# Editing an antibody Fv against a VOC domain-containing protein

The starting design was an antibody Fv that sat across several strands and neighbouring loops of its target, a VOC domain-containing protein. All structures and binding effects here, however plausible, were computed rather than measured.

Target sequence: MSVTLEQIAVDCSDVLALATFWANVLETEVEAGSNEYAATVQRTAGGPAMMFLKVPEQPSGTKNRLHFDLASTDWAAEVDRLVSLGAKRHGEFTEYGVHWVTLTDPEGNVFDLAEAH

Starting design: VH: EVQLVESGGGLVQPGGSLRLSCAASGFEFDFFGMNWVRQAPGKGLEWVGEIRSSSRGSTTHYAESVKGRFTISRDDSKNSLYLQMNSLKTEDTAVYYCARSPPKLFVDDELVPGEFPWGQGTTVTVSS VL: DIVMTQTPLSLSVTPGQPASISCKSSQSLLLSNGDTYLNWVLQKPGQSPQRLIYEASNRDSGVPDRFSGSGSGTDFTLKISRVEAEDVGVYYCMQTLYGWTFGQGTKLEIK

Modelled complex:
């Protein structure tokens, strides 16, 4: 029996705020029983759940070695929606026909939103 | 201050190899695509190839004239771009420039054009 | 592959007179985001290229207002309303949508 990717854990400072942000981004729910120390964002079809864990450390200032790559066929509207949810835009890029925006979540984690067709 | 500095040019015989470097400073290197452009003596600018930003997997694309012979790579820990040139031909004689892709950037939530920096160039001469 | 065709290949202009350079791409440079991936760059003698115009019609920072770009889709024009001695060099149109492709260049000289 092969392994499956069930959950991605994210260390953070404000568990419920960050979990709520990602639940809204992914259009899913924060699981019942979540609290200020640990929260789970329910998986969507085809993806793992996300778990958010309170840690005492502040971000180191170095770039994360993992980041999410999101895609949407309704790219422009979704960029605006993610900003309204608390994402910050950093740049809009086009490289060999691939078009995306780079954003950060409310705790500064970098992710991309690419235009899908 | 955004800076790009090429090095590694020189004289090499046909069929030989040479590795060019481009040292970058003044920006977050791994967020940007990088390009090599060359200019043969008395000729126009010719794109050699690109490497996509590291956040997008550093995929590469090449001009047909160099595909299979040249390899672009990057090392984000050293803020450096490389061009490995193999099976060199006399028509590869040129000044080689590195240049950063100029994306649009958000400054204070306003979208502005990014800078379009080029290096000073390094000269490659391929002759017997 | 996108081909960029630039005309004329050289211009000799009396100072104070206008100049016009045409650029045609083999494919539309308009992307679904509404942006046009056409730049104009100038390479002055002995220097690296510098951008003049981005997105077909917008002047880069510090570029004099005597430079203007226009066009859409596949046909583009750079105009210099009154050529000055400092404008000498080679002008390139370039696409940045699929890799980079340069036009052949237009050498501008003062008569």
């Amino acid at each position: 029996m092969s392994v499956t990717l069930e959950q991605i854990a994210v260390d953070c400072s404000d568990v419920l705020a960050l979990a709520t942000f990602w639940a809204n981004v992914l259009e899913t729910e924060v699981e019942a029983g979540s609290n200020e120390y640990a929260a789970t964002v329910q998986r969507t079809a085809g993806g793992p759940a996300m778990m958010f864990l309170k840690v005492p450390e502040q971000p180191s200032g170095t770039k994360n070695r993992l980041h999410f790559d999101l895609a949407s066929t309704d790219w422009a509207a979704e960029v605006d929606r993610l900003v309204s949810l608390g994402a910050k835009r950093h740049g809009e890029f086009t490289e060999y026909g691939v078009h995306w925006v780079t954003l950060t979540d409310p705790e500064g984690n970098v992710f991309d939103l690419a235009e899908a067709h | 201050e955004v800076q790009l500095v090429e090095s590694g040019g020189g004289l090499v015989q046909p069929g030989g190899s040479l590795r060019l470097s481009c040292a970058a400073s003044g920006f977050e290197f791994d967020f940007f695509g990088m390009n090599w452009v060359r200019q043969a003596p008395g000729k126009g600018l010719e794109w050699v190839g690109e490497i996509r930003s590291s956040s997008r997997g550093s995929t590469t694309h090449y001009a047909e004239s160099v595909k299979g012979r040249f390899t672009i790579s990057r090392d984000d820990s050293k803020n450096s771009l490389y061009l490995q040139m193999n099976s060199l031909k006399t028509e590869d004689t040129a000044v080689y420039y590195c240049a950063r892709s100029p994306p649009k950037l958000f400054v204070d939530d306003e979208l502005v054009p990014g800078e379009f920096p080029w290096g000073q160039g390094t000269t490659v001469t391929v002759s017997s | 592959d996108i081909v960029m065709t630039q005309t004329p290949l050289s211009l000799s202009v009396t100072p104070g007179q206008p100049a016009s350079i045409s650029c045609k791409s083999s494919q539309s440079l308009l992307l679904s985001n509404g942006d046009t991936y056409l730049n104009w760059v100038l390479q002055k003698p002995g220097q690296s290229p510098q951008r003049l115009i981005y997105e077909a019609s917008n002047r880069d920072s510090g570029v004099p207002d005597r430079f203007s770009g226009s066009g859409s889709g596949t046909d583009f024009t750079l105009k210099i309303s009154r050529v000055e001695a400092e404008d000498v060099g080679v002008y390139y149109c370039m696409q940045t949508l699929y890799g980079w492709t340069f036009g052949q260049g237009t050498k501008l000289e003062i008569k």

Binder residues are marked HC (heavy chain) or LC (light chain), and unmarked residues belong to the target. Numbering is sequential along each chain and follows no antibody scheme.

CDR-H3 lay along the target strand from Arg89 to Phe93. HC Phe106 rested against Arg89, His90, Gly91 and Val101, HC Lys104 paired backbones with Glu92, and HC Pro103 touched Phe93. In CDR-H2, HC Arg56 lay against Trp100 and formed salt bridges with Asp69 and Asp112. The target's loop residue Tyr96 sat among HC Glu50, HC His61 and LC Tyr98.

## Variant 1

HC Ser53→Arg + HC Phe106→Gln + LC Ser32→His was predicted to be tolerated, performing about as well as the start.

HC Arg53 formed a salt bridge with Asp112 and a hydrogen bond to Thr102, where serine had no steady partner, and LC His32 made fuller contact with His117. HC Gln106 hydrogen-bonded to Arg89 but gave up the phenylalanine's broad packing and its backbone bond with His90. The salt bridges from HC Arg56 to Asp69 and HC Asp109 to Arg89 also disappeared. Gains and losses may have cancelled, and the start remained the incumbent.

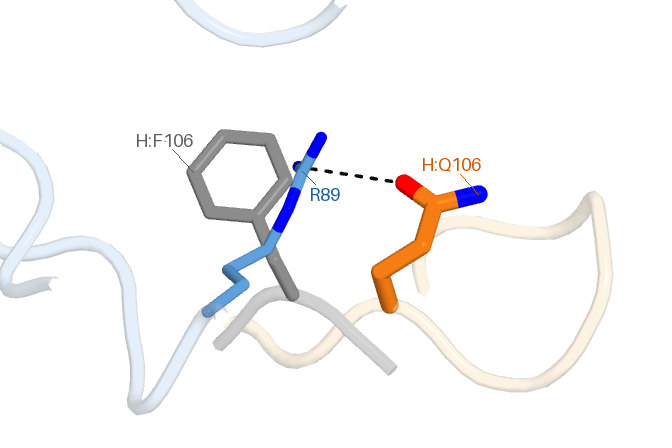
HC Phe106→Gln beside target Arg89, with the old binder laid onto the new pose, the old side chain gray, the new one orange and the target blue. These views use one predicted model apiece and draw its polar contacts as dashes; the discussion ignores those that don't recur across predictions.

## Variant 2

With HC Ser55→Asp + HC Phe106→Gln, the modelled interface improved, and both edits were carried forward.

HC Gln106 again traded aromatic packing for a hydrogen bond to Arg89. HC Asp55 stayed against His67, without the serine's backbone hydrogen bond, and came close to Asp112, normally an unfavorable meeting of negative charges. Those local changes explained the gain poorly. It may have come from CDR-H1, where HC Glu28 now hydrogen-bonded to His90 and HC Phe32 met Phe93.

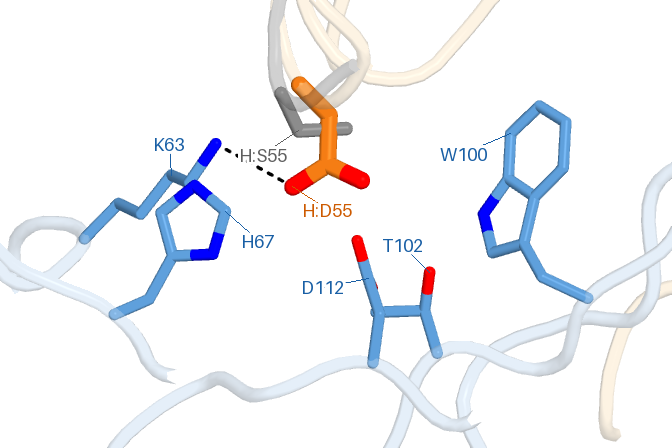
HC Ser55→Asp with target Lys63, His67, Trp100, Thr102 and Asp112.

## Variant 3

HC Arg52→His + LC Tyr98→Ile was predicted to be severely damaging relative to the incumbent.

The variant could not be placed reliably on the target, so only the old contacts offered clues. HC Arg52 had grazed Glu95, Tyr96 and Trp100, while LC Tyr98 had rested against Tyr96. Histidine is shorter than arginine and usually neutral, and isoleucine has no aromatic face, so either edit could have weakened the hold around Tyr96.

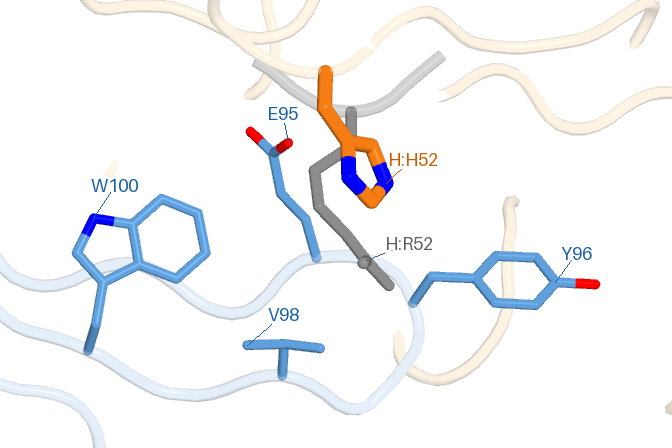
HC Arg52→His with target Glu95, Tyr96, Val98 and Trp100.

## Variant 4

After HC Ser53→Arg + HC Pro102→Gln + LC Tyr98→Lys, the modelled interface deteriorated sharply.

No dependable pose emerged. Neither heavy-chain position had made a steady contact, and HC Arg53 had been tolerated in variant 1, albeit with different companions. Likelier causes were the loss of the LC Tyr98 ring beside Tyr96 or the loss of a proline that may have held CDR-H3 in shape.

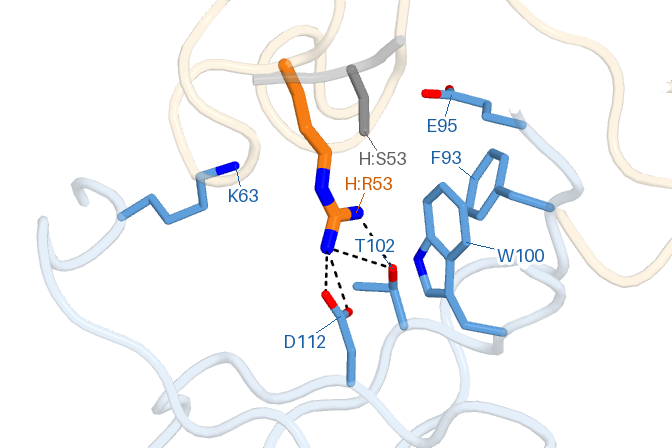
HC Ser53→Arg with target Lys63, Phe93, Glu95, Trp100, Thr102 and Asp112.

## Variant 5

The combination HC Gly33→Lys + HC Lys104→Asn + LC Leu97→Thr was predicted to be highly damaging.

In the incumbent, HC Lys104 lay against Glu92 and paired with its backbone, while LC Leu97 brushed Thr94, Tyr96 and Gly97. Asparagine removed a positive charge beside an acid. HC Gly33 had no steady contact, but a lysine there may have crowded the binder's own loops. The new binding geometry was too uncertain to check either idea.

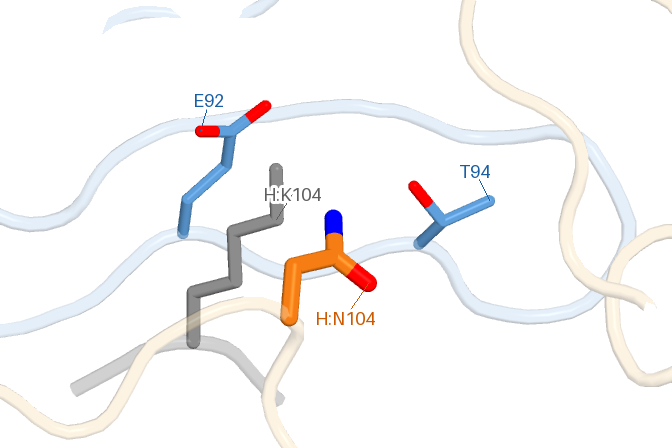
HC Lys104→Asn near target Glu92 and Thr94, with the variant laid onto the earlier design's pose.

## Variant 6

HC Gly33→Asn + HC Ser101→Asn + LC Asn33→Asp made the modelled interface deteriorate badly.

Again the Fv found no convincing position. LC Asn33 had hydrogen-bonded to His99, and an aspartate would lose the amide's donor ability while adding negative charge near Glu92. HC Ser101 had only skimmed Glu95. Both variants that replaced HC Gly33 fared poorly, hinting that the position needed to stay small, though neither isolated it.

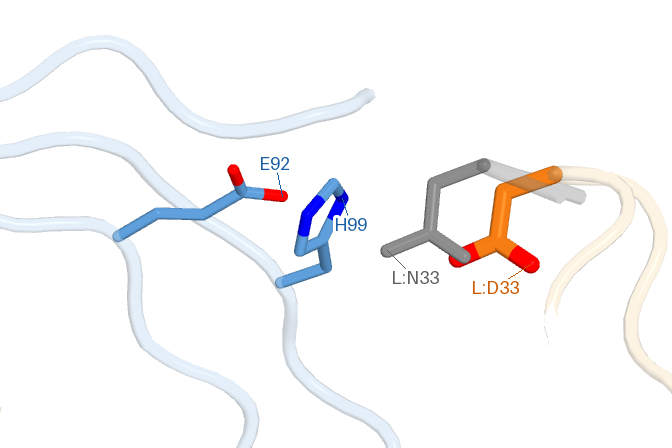
LC Asn33→Asp near target Glu92 and His99, with the variant laid onto the earlier design's pose.

## Variant 7

HC Ser101→Thr + HC Leu105→Val + HC Leu111→His was predicted to be strongly advantageous, and this variant became the incumbent.

HC Thr101 settled against Phe93, plausibly because its extra methyl group gave the ring a nonpolar partner. HC Val105 touched the target only lightly, as the leucine had, and HC His111 lost the faint contacts with Arg89 and Glu92. Meanwhile HC Arg56 lost its salt bridge with Asp69, and HC Glu110 approached the like-charged Asp80. The Phe93 contact was the clearest gain, but it hardly accounted for so large an effect, and no edit was tested alone.

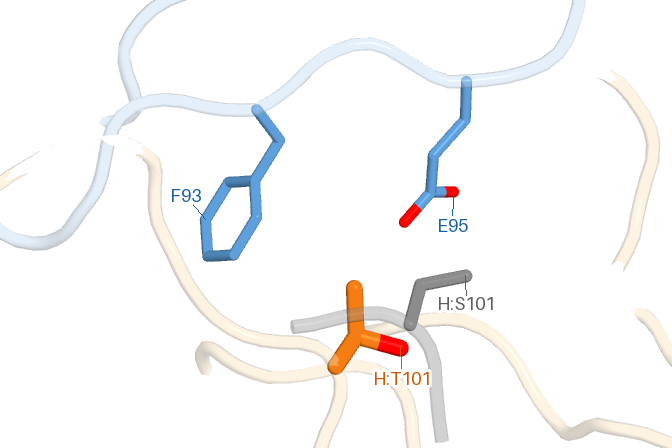
HC Ser101→Thr with target Phe93 and Glu95.

## Variant 8

Under HC Phe116→Met + LC Trp100→Leu, the modelled interface deteriorated greatly.

Neither position contacted the target steadily before or after. Even so, HC Asp55 lost the hydrogen bonds it made to His67 and Thr102 in the incumbent, while HC Lys104 reached His99, LC Ser32 reached His117 and LC Asn33 bonded to Glu115. Aromatics at the bases of the CDR3 loops often support the pairing of the two chains, so replacing them may have shifted the whole binding surface.

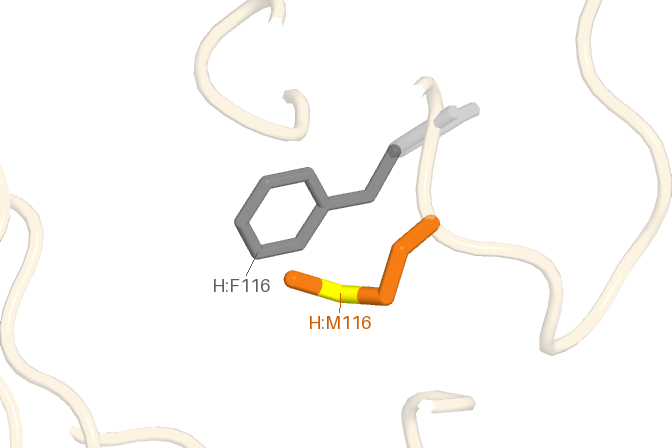
HC Phe116→Met, with the old binder laid onto the new pose and no target residue close enough to draw.

## Variant 9

Pairing HC Gln106→Tyr + LC Tyr98→Lys was predicted to be very damaging.

The complex had no trustworthy arrangement to inspect. HC Gln106 had no steady contact in the incumbent, and the start had accommodated an aromatic there. Suspicion therefore fell more on replacing LC Tyr98, a ring that lay against Tyr96, with a flexible, charged side chain.

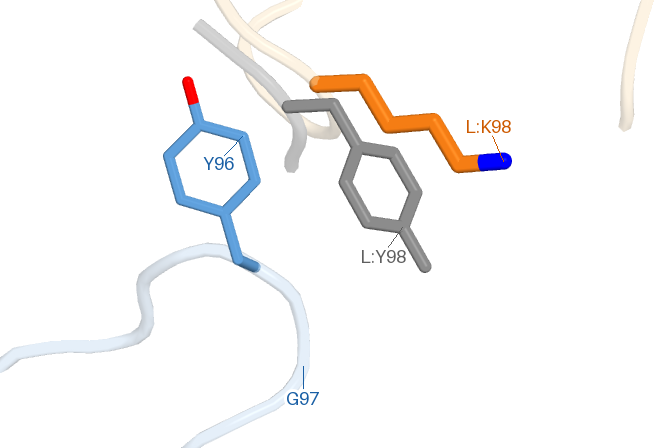
LC Tyr98→Lys with target Tyr96 and Gly97.

## Variant 10

With HC Thr101→Tyr + HC Pro103→Ala, the modelled interface improved, and both edits entered the incumbent.

HC Tyr101 kept the contact with Phe93, extended across Glu95 and hydrogen-bonded to the backbone of Thr94. Tyrosine can suit an exposed strand because its ring covers side chains while its hydroxyl reaches the backbone. HC Ala103 gave up the proline's contact with Phe93, perhaps leaving room for the larger residue.

Nearby, HC Lys104 gained a salt bridge with Glu92, HC His111 met Arg89 and LC Asn33 bonded to Glu115. Together these apparently outweighed the loosening of HC Asp55 from His67, Thr102 and Asp112.

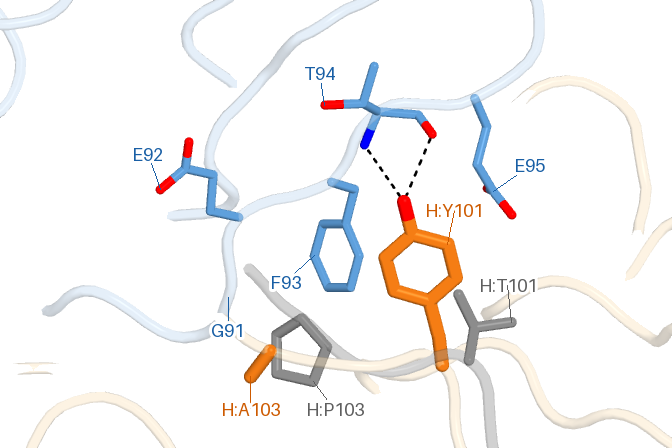
HC Thr101→Tyr + HC Pro103→Ala with target Gly91, Glu92, Phe93, Thr94 and Glu95.

## Variant 11

HC Arg52→Leu + HC Arg56→Phe was predicted to be heavily damaging.

HC Arg52 had formed a salt bridge with Glu95 and leaned on Tyr96, whereas leucine scarcely reached either. HC Phe56 preserved the contact with Trp100 and added Val98, but could not replace the salt bridge with Asp112. New backbone hydrogen bonds to Glu95 and a salt bridge from HC Asp30 to Lys63 did not compensate. This acidic patch seemed to favor positive partners over purely hydrophobic ones, although the two arginines were not tested separately.

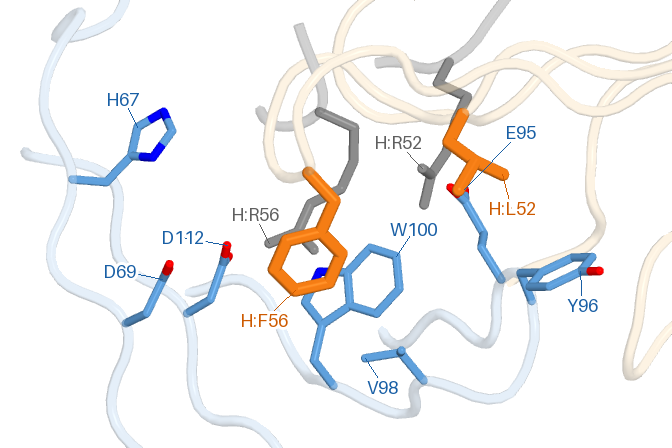
HC Arg52→Leu + HC Arg56→Phe with target His67, Asp69, Glu95, Tyr96, Val98, Trp100 and Asp112.

## Variant 12

When HC Asp55→Ser + HC Tyr101→Ser restored two starting residues, the modelled interface deteriorated.

HC Ser55 bonded to His67 through its backbone and removed the like-charge pairing with Asp112, which looked harmless. HC Ser101, however, lost the tyrosine's hold on Phe93 and Thr94 and merely grazed Glu95. HC Ala103 moved against Phe93, and HC Lys104 exchanged its salt bridge with Glu92 for a backbone bond. Losing the tyrosine was the more plausible cause.

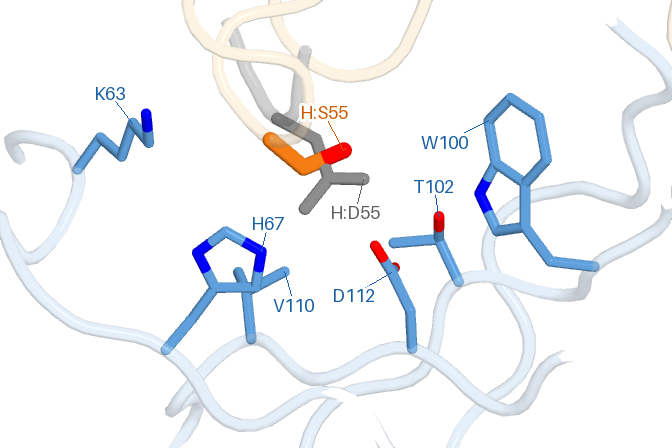
HC Asp55→Ser with target Lys63, His67, Trp100, Thr102, Val110 and Asp112.

## Variant 13

Together, HC Glu50→His + HC Lys104→Tyr + HC His111→Lys were predicted to be severely damaging.

HC Tyr104 still lay against Glu92, and HC Lys111 took over the salt bridge to it, abandoning the histidine's partner Arg89. HC His50 removed a negative charge near Glu95 but lost the glutamate's hydrogen bond and close packing with Tyr96. HC Arg52 also lost its packing on Tyr96, HC His61 lost its hydrogen bond there, and HC Tyr101 slipped off Phe93. The weaker hold on these target aromatics probably cost more than the improved charge pairing returned.

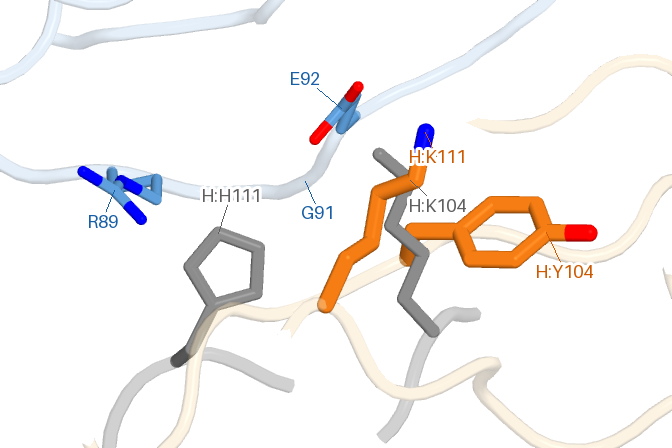
HC Lys104→Tyr + HC His111→Lys with target Arg89, Gly91 and Glu92.

## Variant 14

With HC Asp55→Ser + LC Tyr98→Lys, the modelled interface deteriorated steeply.

HC Ser55 again made a backbone bond to His67, and LC Lys98 still reached Tyr96. However, LC Leu97 left Thr94, LC Asn33 lost its bond to Glu115, and HC Lys104 lost its salt bridge with Glu92. Every variant that replaced LC Tyr98 fared far worse, suggesting that its ring helped seat the light chain, though other edits always accompanied it.

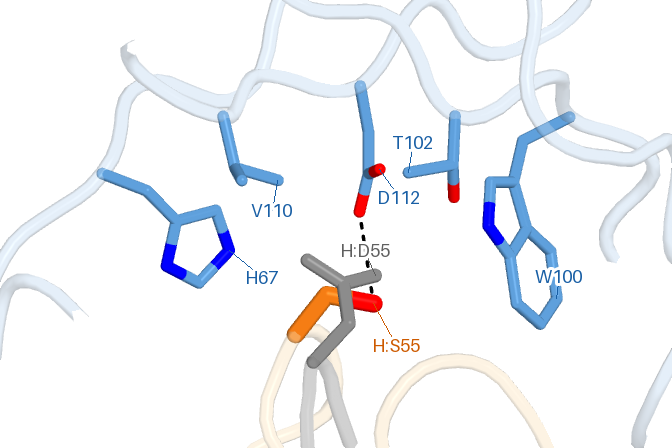
HC Asp55→Ser with target His67, Trp100, Thr102, Val110 and Asp112.

## The final design and what the predictions favor

Variant 10 was the best overall, with a modelled interface that was confidently placed and greatly improved over the start. It carried HC Ser55→Asp + HC Ser101→Tyr + HC Pro103→Ala + HC Leu105→Val + HC Phe106→Gln + HC Leu111→His.

Final design: VH: EVQLVESGGGLVQPGGSLRLSCAASGFEFDFFGMNWVRQAPGKGLEWVGEIRSSDRGSTTHYAESVKGRFTISRDDSKNSLYLQMNSLKTEDTAVYYCARYPAKVQVDDEHVPGEFPWGQGTTVTVSS VL: DIVMTQTPLSLSVTPGQPASISCKSSQSLLLSNGDTYLNWVLQKPGQSPQRLIYEASNRDSGVPDRFSGSGSGTDFTLKISRVEAEDVGVYYCMQTLYGWTFGQGTKLEIK

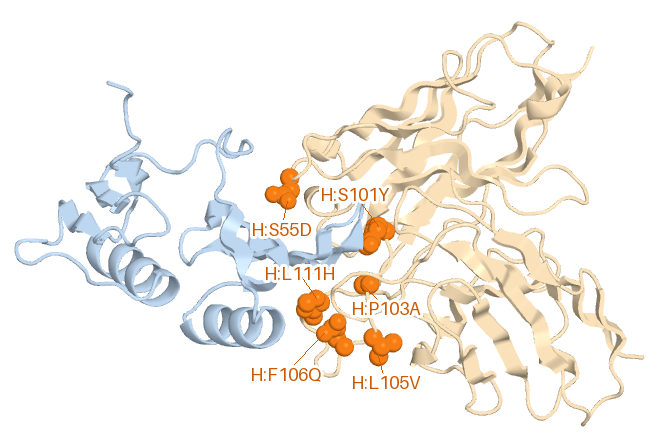
The whole final complex, with the target pale blue, the binder pale orange and the side chains that differ from the start as orange spheres.

The predictions favor a binder that covers the target from Arg89 to Tyr96. Along the strand, that means a tyrosine at HC 101 spanning Phe93 to Glu95, supported by the aromatic HC Phe31 and HC Phe32, a positive HC Lys104 at Glu92 and a polar HC His111 at Arg89. Around Tyr96, they favor the ring of LC Tyr98 and hydrogen bonds from HC Glu50 and HC His61. The acids Glu95 and Asp112 are best met by long, positive side chains, here HC Arg52 and HC Arg56.

Because edits always came in groups, these preferences remain inferences. The predictions argue against making both arginines hydrophobic, disturbing the residues around Tyr96, enlarging HC Gly33, or replacing HC Phe116 and LC Trp100 together, a pair that appeared to matter without any steady contact with the target.